# Side-chain changes in a minibinder against a Solirubrobacterales glutaredoxin

A helical methionine, met by aromatic and aliphatic side chains of the binder, marked the binding site on the target, a glutaredoxin from Solirubrobacterales. All structures and outcomes described here were computed from models of the interface, not measured.

Target sequence: MRKVTVYSMEVCASCDQVKGMLNARAIPYEEVILTPDSPELEELSQRSGMKTLPQVFVGSVLVGGGIETIMAASSGMLADLLVD

Starting binder sequence: SKELRREIEELFGENLSAEEVEELMKEAIEFYKRNRAYAKKNAAFREFMAEVYRVLAEMYEEAAEREAQ

Backbone model:
């Protein structure tokens, strides 16, 4: 099963909701907590094309932020990504 | 569906503005476009995305009505 990574920050209600959604579906994930103005956040933004958090990945594939993760999970697409 | 709407409201809050709902609609469209190859192969995905659009349209209409009052 492919690795799920959640890029988040410490004070982030939408990040907490995304993690809750993954937990409710028993989907294991690695969390990477970023700080504002960090080189890691800048690098992520350049790679993903997104400037906001959370950002969810399956392997190297960007799922997106909160609403994209809802759509992927509820549509069955996330499950398909995980087995590839 | 009620469950989908609840998840969106948990993430973004209740009583979103029309502009905020419009932005979610744009994000949903971009998500579909990014995953068009998957959509072509998966009728259940296409049906689910139609439901997403319907829910967002309902939320937009409600927000627009609140703002017109």
């Amino acid at each position: 099963m492919r690795k799920v990574t959640v890029y988040s920050m410490e004070v982030c209600a939408s990040c907490d909701q995304v993690k809750g959604m993954l937990n409710a579906r028993a989907i294991p994930y690695e969390e990477v907590i970023l700080t504002p103005d960090s080189p890691e956040l800048e690098e992520l933004s350049q790679r993903s094309g997104m400037k906001t958090l959370p950002q969810v990945f399956v392997g190297s594939v960007l799922v997106g932020g909160g609403i994209e993760t809802i759509m992927a999970a509820s549509s069955g697409m996330l499950a398909d990504l995980l087995v590839d | 569906s009620k469950e989908l709407r609840r998840e969106i409201e948990e993430l973004f809050g209740e009583n979103l503005s029309a502009e905020e709902v419009e932005e979610l609609m744009k994000e949903a469209i971009e998500f579909y476009k990014r995953n068009r190859a998957y959509a072509k192969k998966n009728a259940a995905f296409r049906e689910f995305m139609a439901e997403v659009y319907r829910v967002l349209a309902e939320m937009y209409e409600e927000a627009a009505e609140r703002e017109a009052q």

That methionine, target M71, lay against the second and third helices of the 69-residue binder, with target I67 and M77 extending the nonpolar surface. Each design was made from, and compared with, the best one so far, called the template.

## F48→I

Binder F48, in helix 3, rested against target M71, S74 and S75. Tighter binding was computed for F48→I, which became the template. Isoleucine kept both serines but gave up M71, and contacts shifted along binder helix 1. A compact branched side chain may have fitted beside the serines better than a ring, though the contacts alone did not explain the gain.

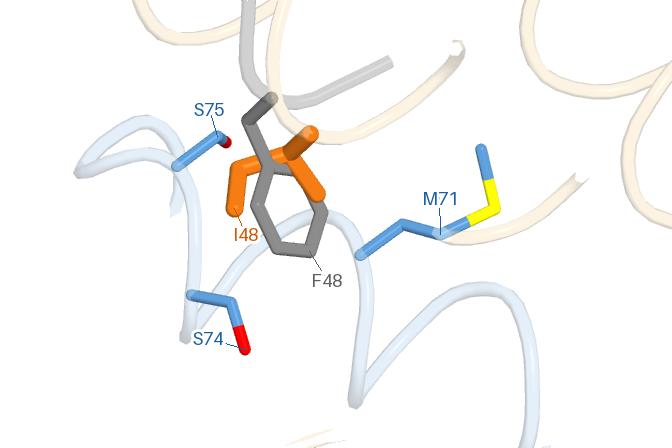
Binder F48→I, with the old side chain in gray, the new one in orange, and target M71, S74 and S75 in blue. Each close-up shows one of several predicted models, with close polar atoms joined by dashes; the text counts only contacts that most of the models share.

## L4→A + N35→G

Binder L4, in helix 1, grazed target I70 and S74, while N35, in helix 2, lay against target M77. The design was predicted to fall far short of the template. A4 had no steady contact, and G35 scarcely reached M77. Lost packing or the tendency of glycine to loosen helices could have been responsible.

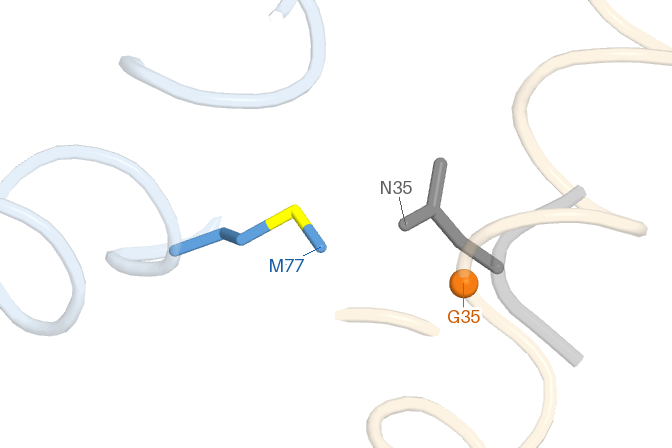
Binder N35→G beside target M77.

## F31→Y + I48→A

Binder F31, in helix 2, contacted target E68, M71 and M77, and binder I48 covered target S74 and S75. The computed verdict was strongly detrimental. Y31 traded target M77 for A72, and A48 retained only S75. Both a hydroxyl in largely nonpolar surroundings and reduced bulk beside the serines were plausible costs.

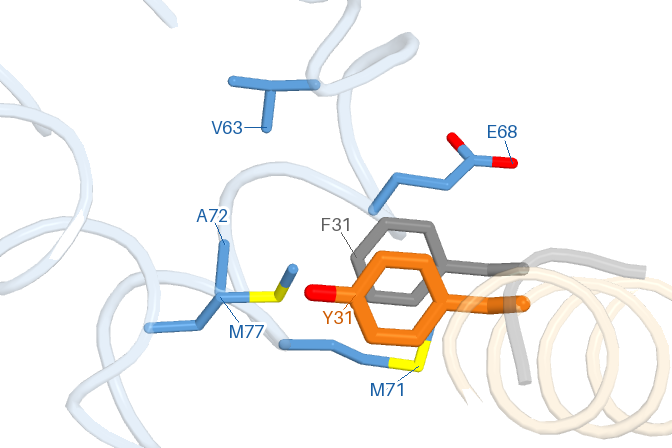
Binder F31→Y among target V63, E68, M71, A72 and M77.

## A44→R

Binder A44, in helix 3, only brushed target S75. In the model, A44→R seemed neutral for binding and was not retained. Arginine settled against S75, but extra contact at this apparently peripheral position seemed to add little.

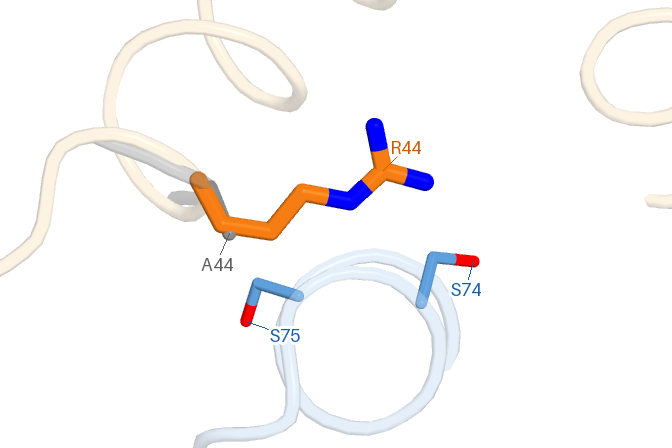
Binder A44→R beside target S74 and S75.

## N35→V + Y38→L

Binder N35 and Y38, in helix 2, both touched target M77, and Y38 also hydrogen-bonded to target D80. Much weaker binding was computed for the pair. Both replacements still met M77, but leucine could not supply the hydrogen bond, and binder F45 lost contact with M77. Aliphatic packing here probably could not offset those losses.

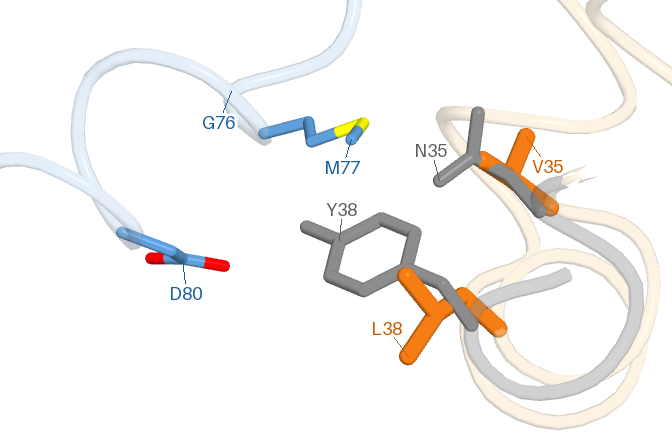
Binder N35→V + Y38→L near target G76, M77 and D80.

## E27→W + N35→V

Binder E27, in helix 2, sat near the like-charged target E68, and binder N35 adjoined target M77. This design underperformed the template in the prediction. W27 reached target I67 and V35 kept M77, so the contacts offered no clear explanation. Valine, a relatively poor helix former, was a suspect shared with the preceding design.

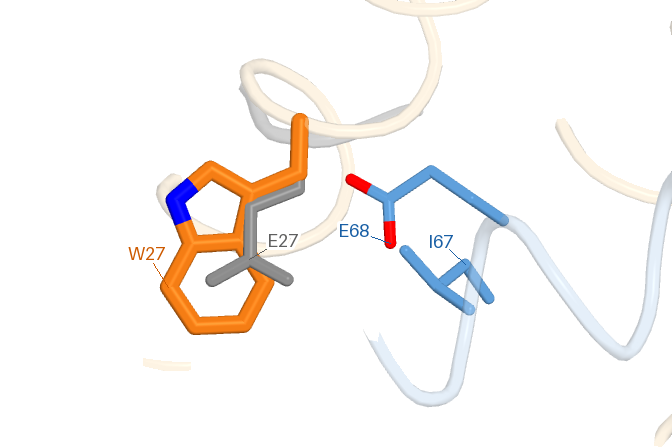
Binder E27→W beside target I67 and E68.

## E10→G + F31→Q

Binder E10, in helix 1, made glancing contact with target Q17, while binder F31 lay across target E68, M71 and M77. The variant was scored as highly detrimental to predicted binding. It could not be placed reliably on the target, leaving its contacts unknown. Glycine may have destabilized the helix, or glutamine may have been too polar for the methionine surface.

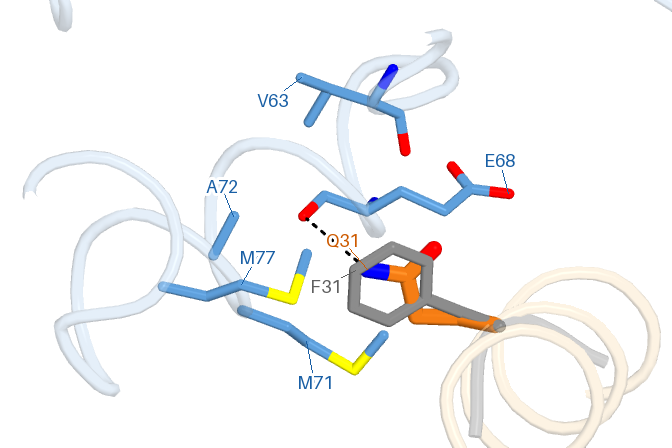
Binder F31→Q with target V63, E68, M71, A72 and M77.

## Y38→N + I48→L

Binder Y38 engaged target M77 and D80, and binder I48 met target S74 and S75. Together, the changes appeared to hurt modelled binding severely. No dependable binding orientation emerged. Asparagine probably lacked the reach and surface of tyrosine, although the altered branching at position 48 could also have mattered.

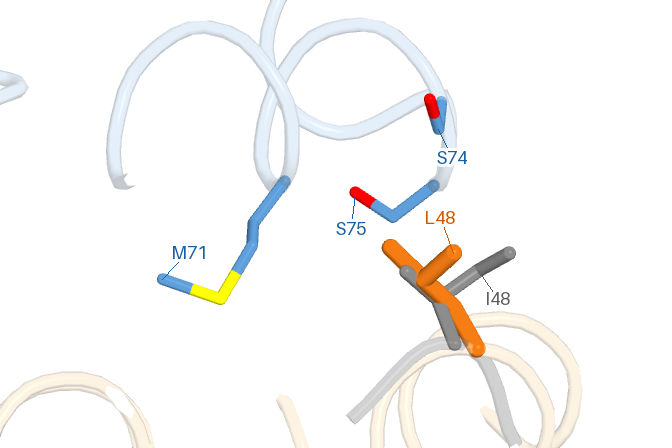
Binder I48→L with target M71, S74 and S75.

## F31→L + A44→I

Binder F31 pressed against target E68, M71 and M77, whereas binder A44 skimmed target S75. The calculation gave weaker binding for this pair. L31 kept the same partners and I44 rested on S75, but binder R34 lost its hydrogen bond to the backbone of target L62. A subtle shift in the seating of helix 2 was one possible cause.

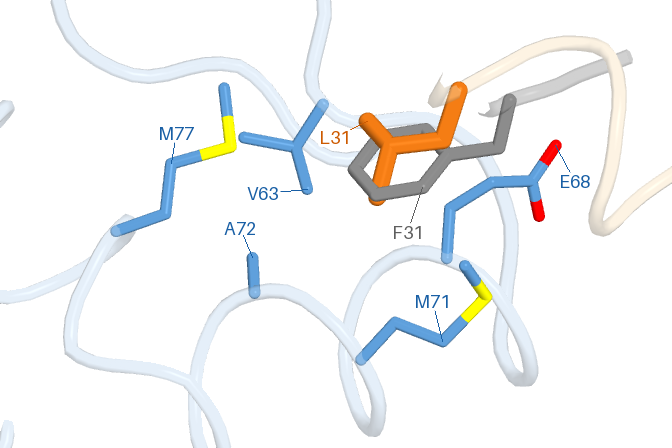
Binder F31→L among target V63, E68, M71, A72 and M77.

## F31→G

This change removed the binder ring that touched target E68, M71 and M77. When assessed, the binder was predicted to trail the template. G31 hardly reached E68 and M71, and binder A28 also parted from M71. Binder R34 lost its bond to target L62 and formed a salt bridge with E68, which apparently did not make up for the missing packing.

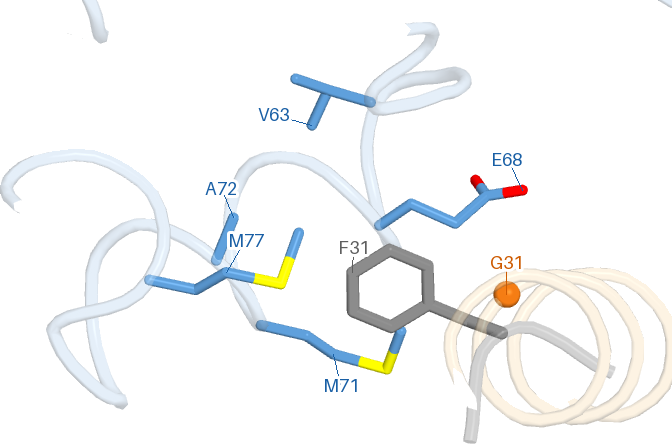
Binder F31→G among target V63, E68, M71, A72 and M77.

## F31→L

Binder F31, the partner of target E68, M71 and M77, was next changed to leucine alone. The modelled verdict was detrimental. Leucine again kept those neighbors, and the bond from binder R34 to target L62 again disappeared. This change was thus sufficient for a predicted loss without A44→I, suggesting that the size or flat shape of the ring mattered beyond its hydrophobicity.

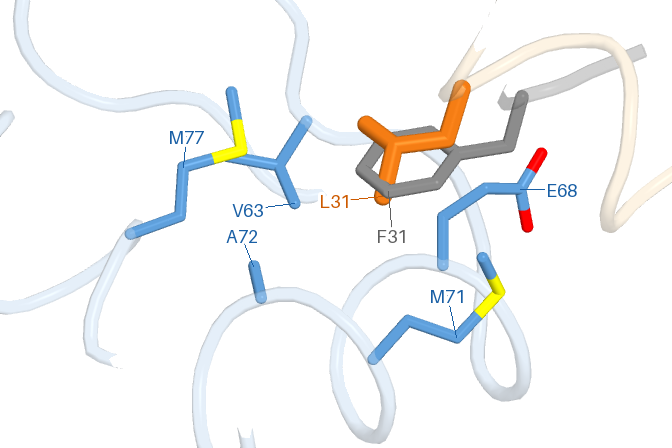
Binder F31→L with target V63, E68, M71, A72 and M77.

## L24→Q

Binder L24, in helix 2, had only marginal contact with target I67. L24→Q seemed to leave predicted binding about the same, and the template was kept. Glutamine remained just as marginal, while I67 lost binder F12 and gained binder V52. Such a lightly engaged position could probably accommodate a polar side chain.

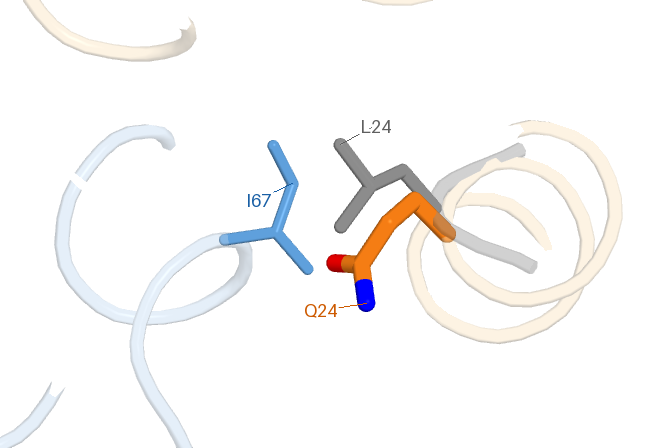
Binder L24→Q beside target I67.

## A28→F + Y38→V

Binder A28, in helix 2, sat against target M71, and binder Y38 spanned target M77 and D80. Far weaker binding was computed for the combination. The model yielded no trustworthy arrangement of the complex. Phenylalanine may have crowded M71, and valine had no hydroxyl to offer D80, but the two effects were not separated.

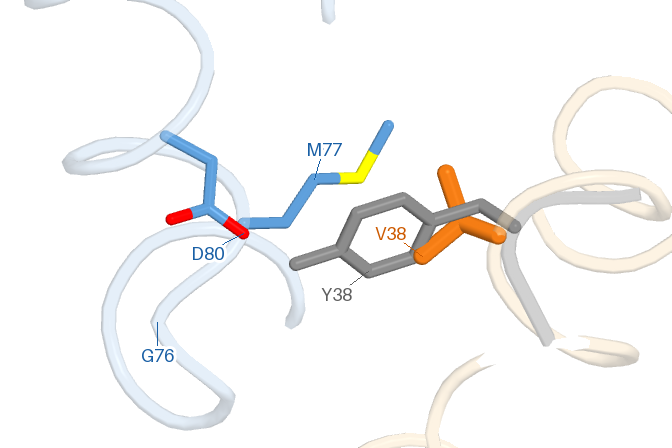
Binder Y38→V, laid onto the pose of the earlier design, with target G76, M77 and D80.

## N42→P + F45→I

Binder N42, in a loop, grazed target D80, while F45, in helix 3, covered target S75 and M77. The design was predicted to perform worse than the template. P42 made no stable contact, I45 kept only M77, and binder Y38 let go of both M77 and D80. Binder K40 and K41 reached D80 instead, the latter through a salt bridge. Either change may have reshaped the turn at the expense of Y38.

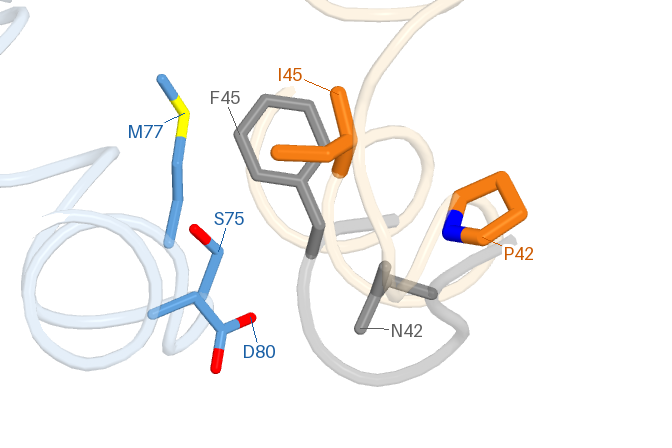
Binder N42→P + F45→I near target S75, M77 and D80.

## E7→Q + E27→R

Binder E7, in helix 1, formed a salt bridge with target R25, while binder E27 faced the negative charge of target E68. The computed verdict was beneficial, and both changes joined I48 in the new template. Q7 gave up the salt bridge and lay against target I70, while R27 paired with E68 and leaned on target I67. Binder E10 also gained a backbone hydrogen bond with target Q17. Turning repulsion into attraction at E68 was a likely reason, although neither change was tested alone.

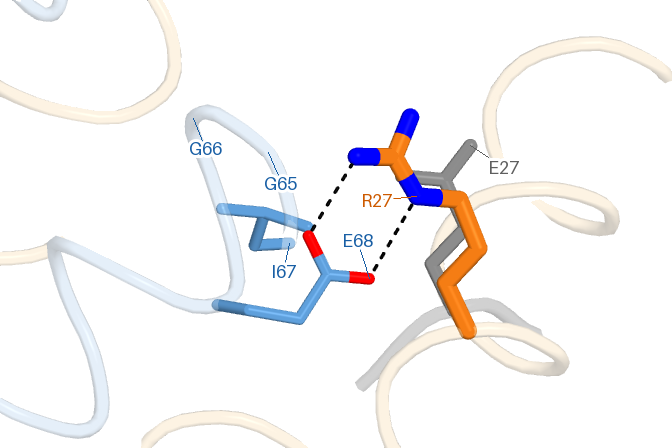
Binder E27→R beside target G65, G66, I67 and E68.

## F45→N

Binder F45 still rested on target S75 and M77. F45→N appeared to hurt predicted binding greatly. Asparagine stayed against S75 and hydrogen-bonded to its backbone, but no longer reached M77. The new polar bond was probably a poor exchange for burying the methionine under an aromatic ring.

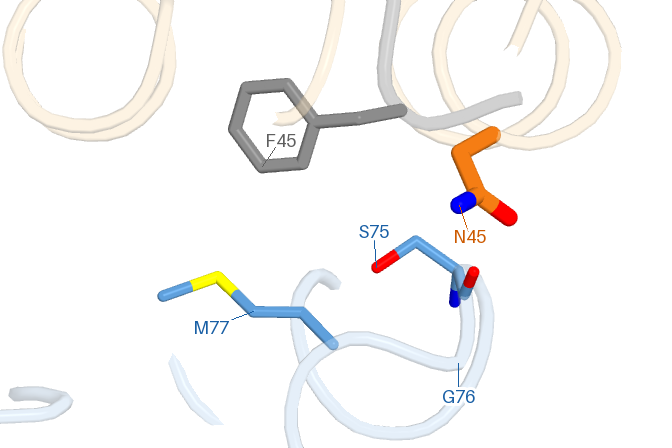
Binder F45→N beside target S75, G76 and M77.

## I8→L

Binder I8, in helix 1, lightly brushed target I70. Essentially unaltered binding was computed for I8→L, which was not carried forward. Leucine contacted target I67, while binder L11 lost target M21, so the gain and loss may have cancelled.

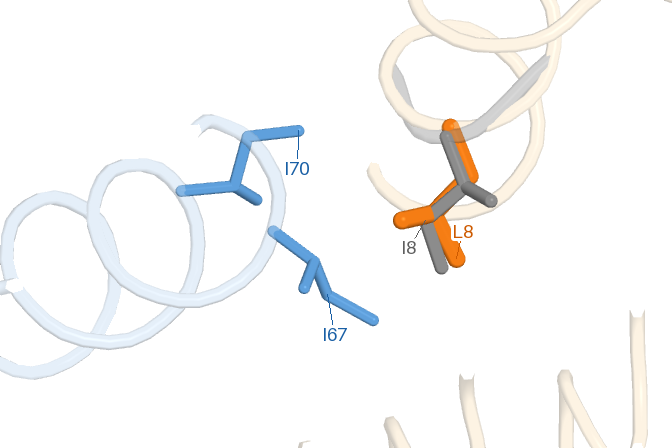
Binder I8→L beside target I67 and I70.

## F48→I + E7→Q + E27→R

The best design overall combined these three changes. It was predicted to bind far better than the starting binder, and its interface was modelled with confidence.

Final binder sequence: SKELRRQIEELFGENLSAEEVEELMKRAIEFYKRNRAYAKKNAAFREIMAEVYRVLAEMYEEAAEREAQ

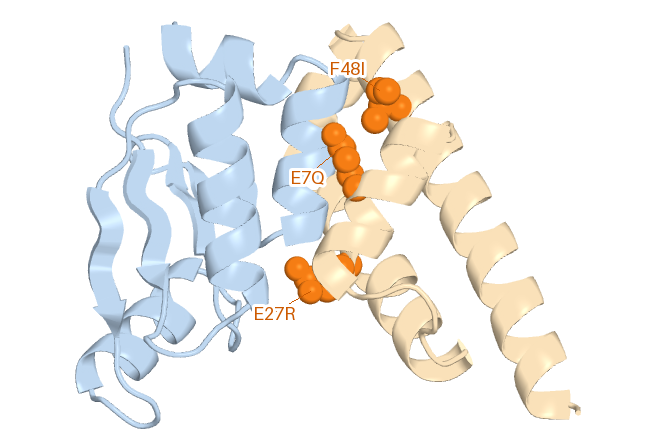
The whole final complex, with the target in pale blue, the binder in pale orange, and side chains that differ from the start as orange spheres.

The predictions favored a binder that covered target M71 and M77 with well-fitted nonpolar side chains. Single changes gave the clearest support to phenylalanine at binder positions 31 and 45, and to isoleucine over phenylalanine at 48, beside target S74 and S75. Binder A28, M49 and V52 completed the packing around M71, while binder L11 and F12 met target I70 and I67, respectively. Paired changes pointed, less directly, to tyrosine at 38 for reaching target M77 and D80, to keeping asparagine at 35, and to arginine at 27 opposite target E68, together with glutamine at 7.

The predictions disfavored shrinking F31 and exchanging the ring of F45 for a small polar group, even when a new salt bridge or hydrogen bond appeared. Glycine within the helices and bulk at binder position 28 also occurred only in poorer designs. The single changes at binder positions 8, 24 and 44 made little difference, suggesting that coverage of the methionines and complementary polar groups around them counted for more than added contact at the rim.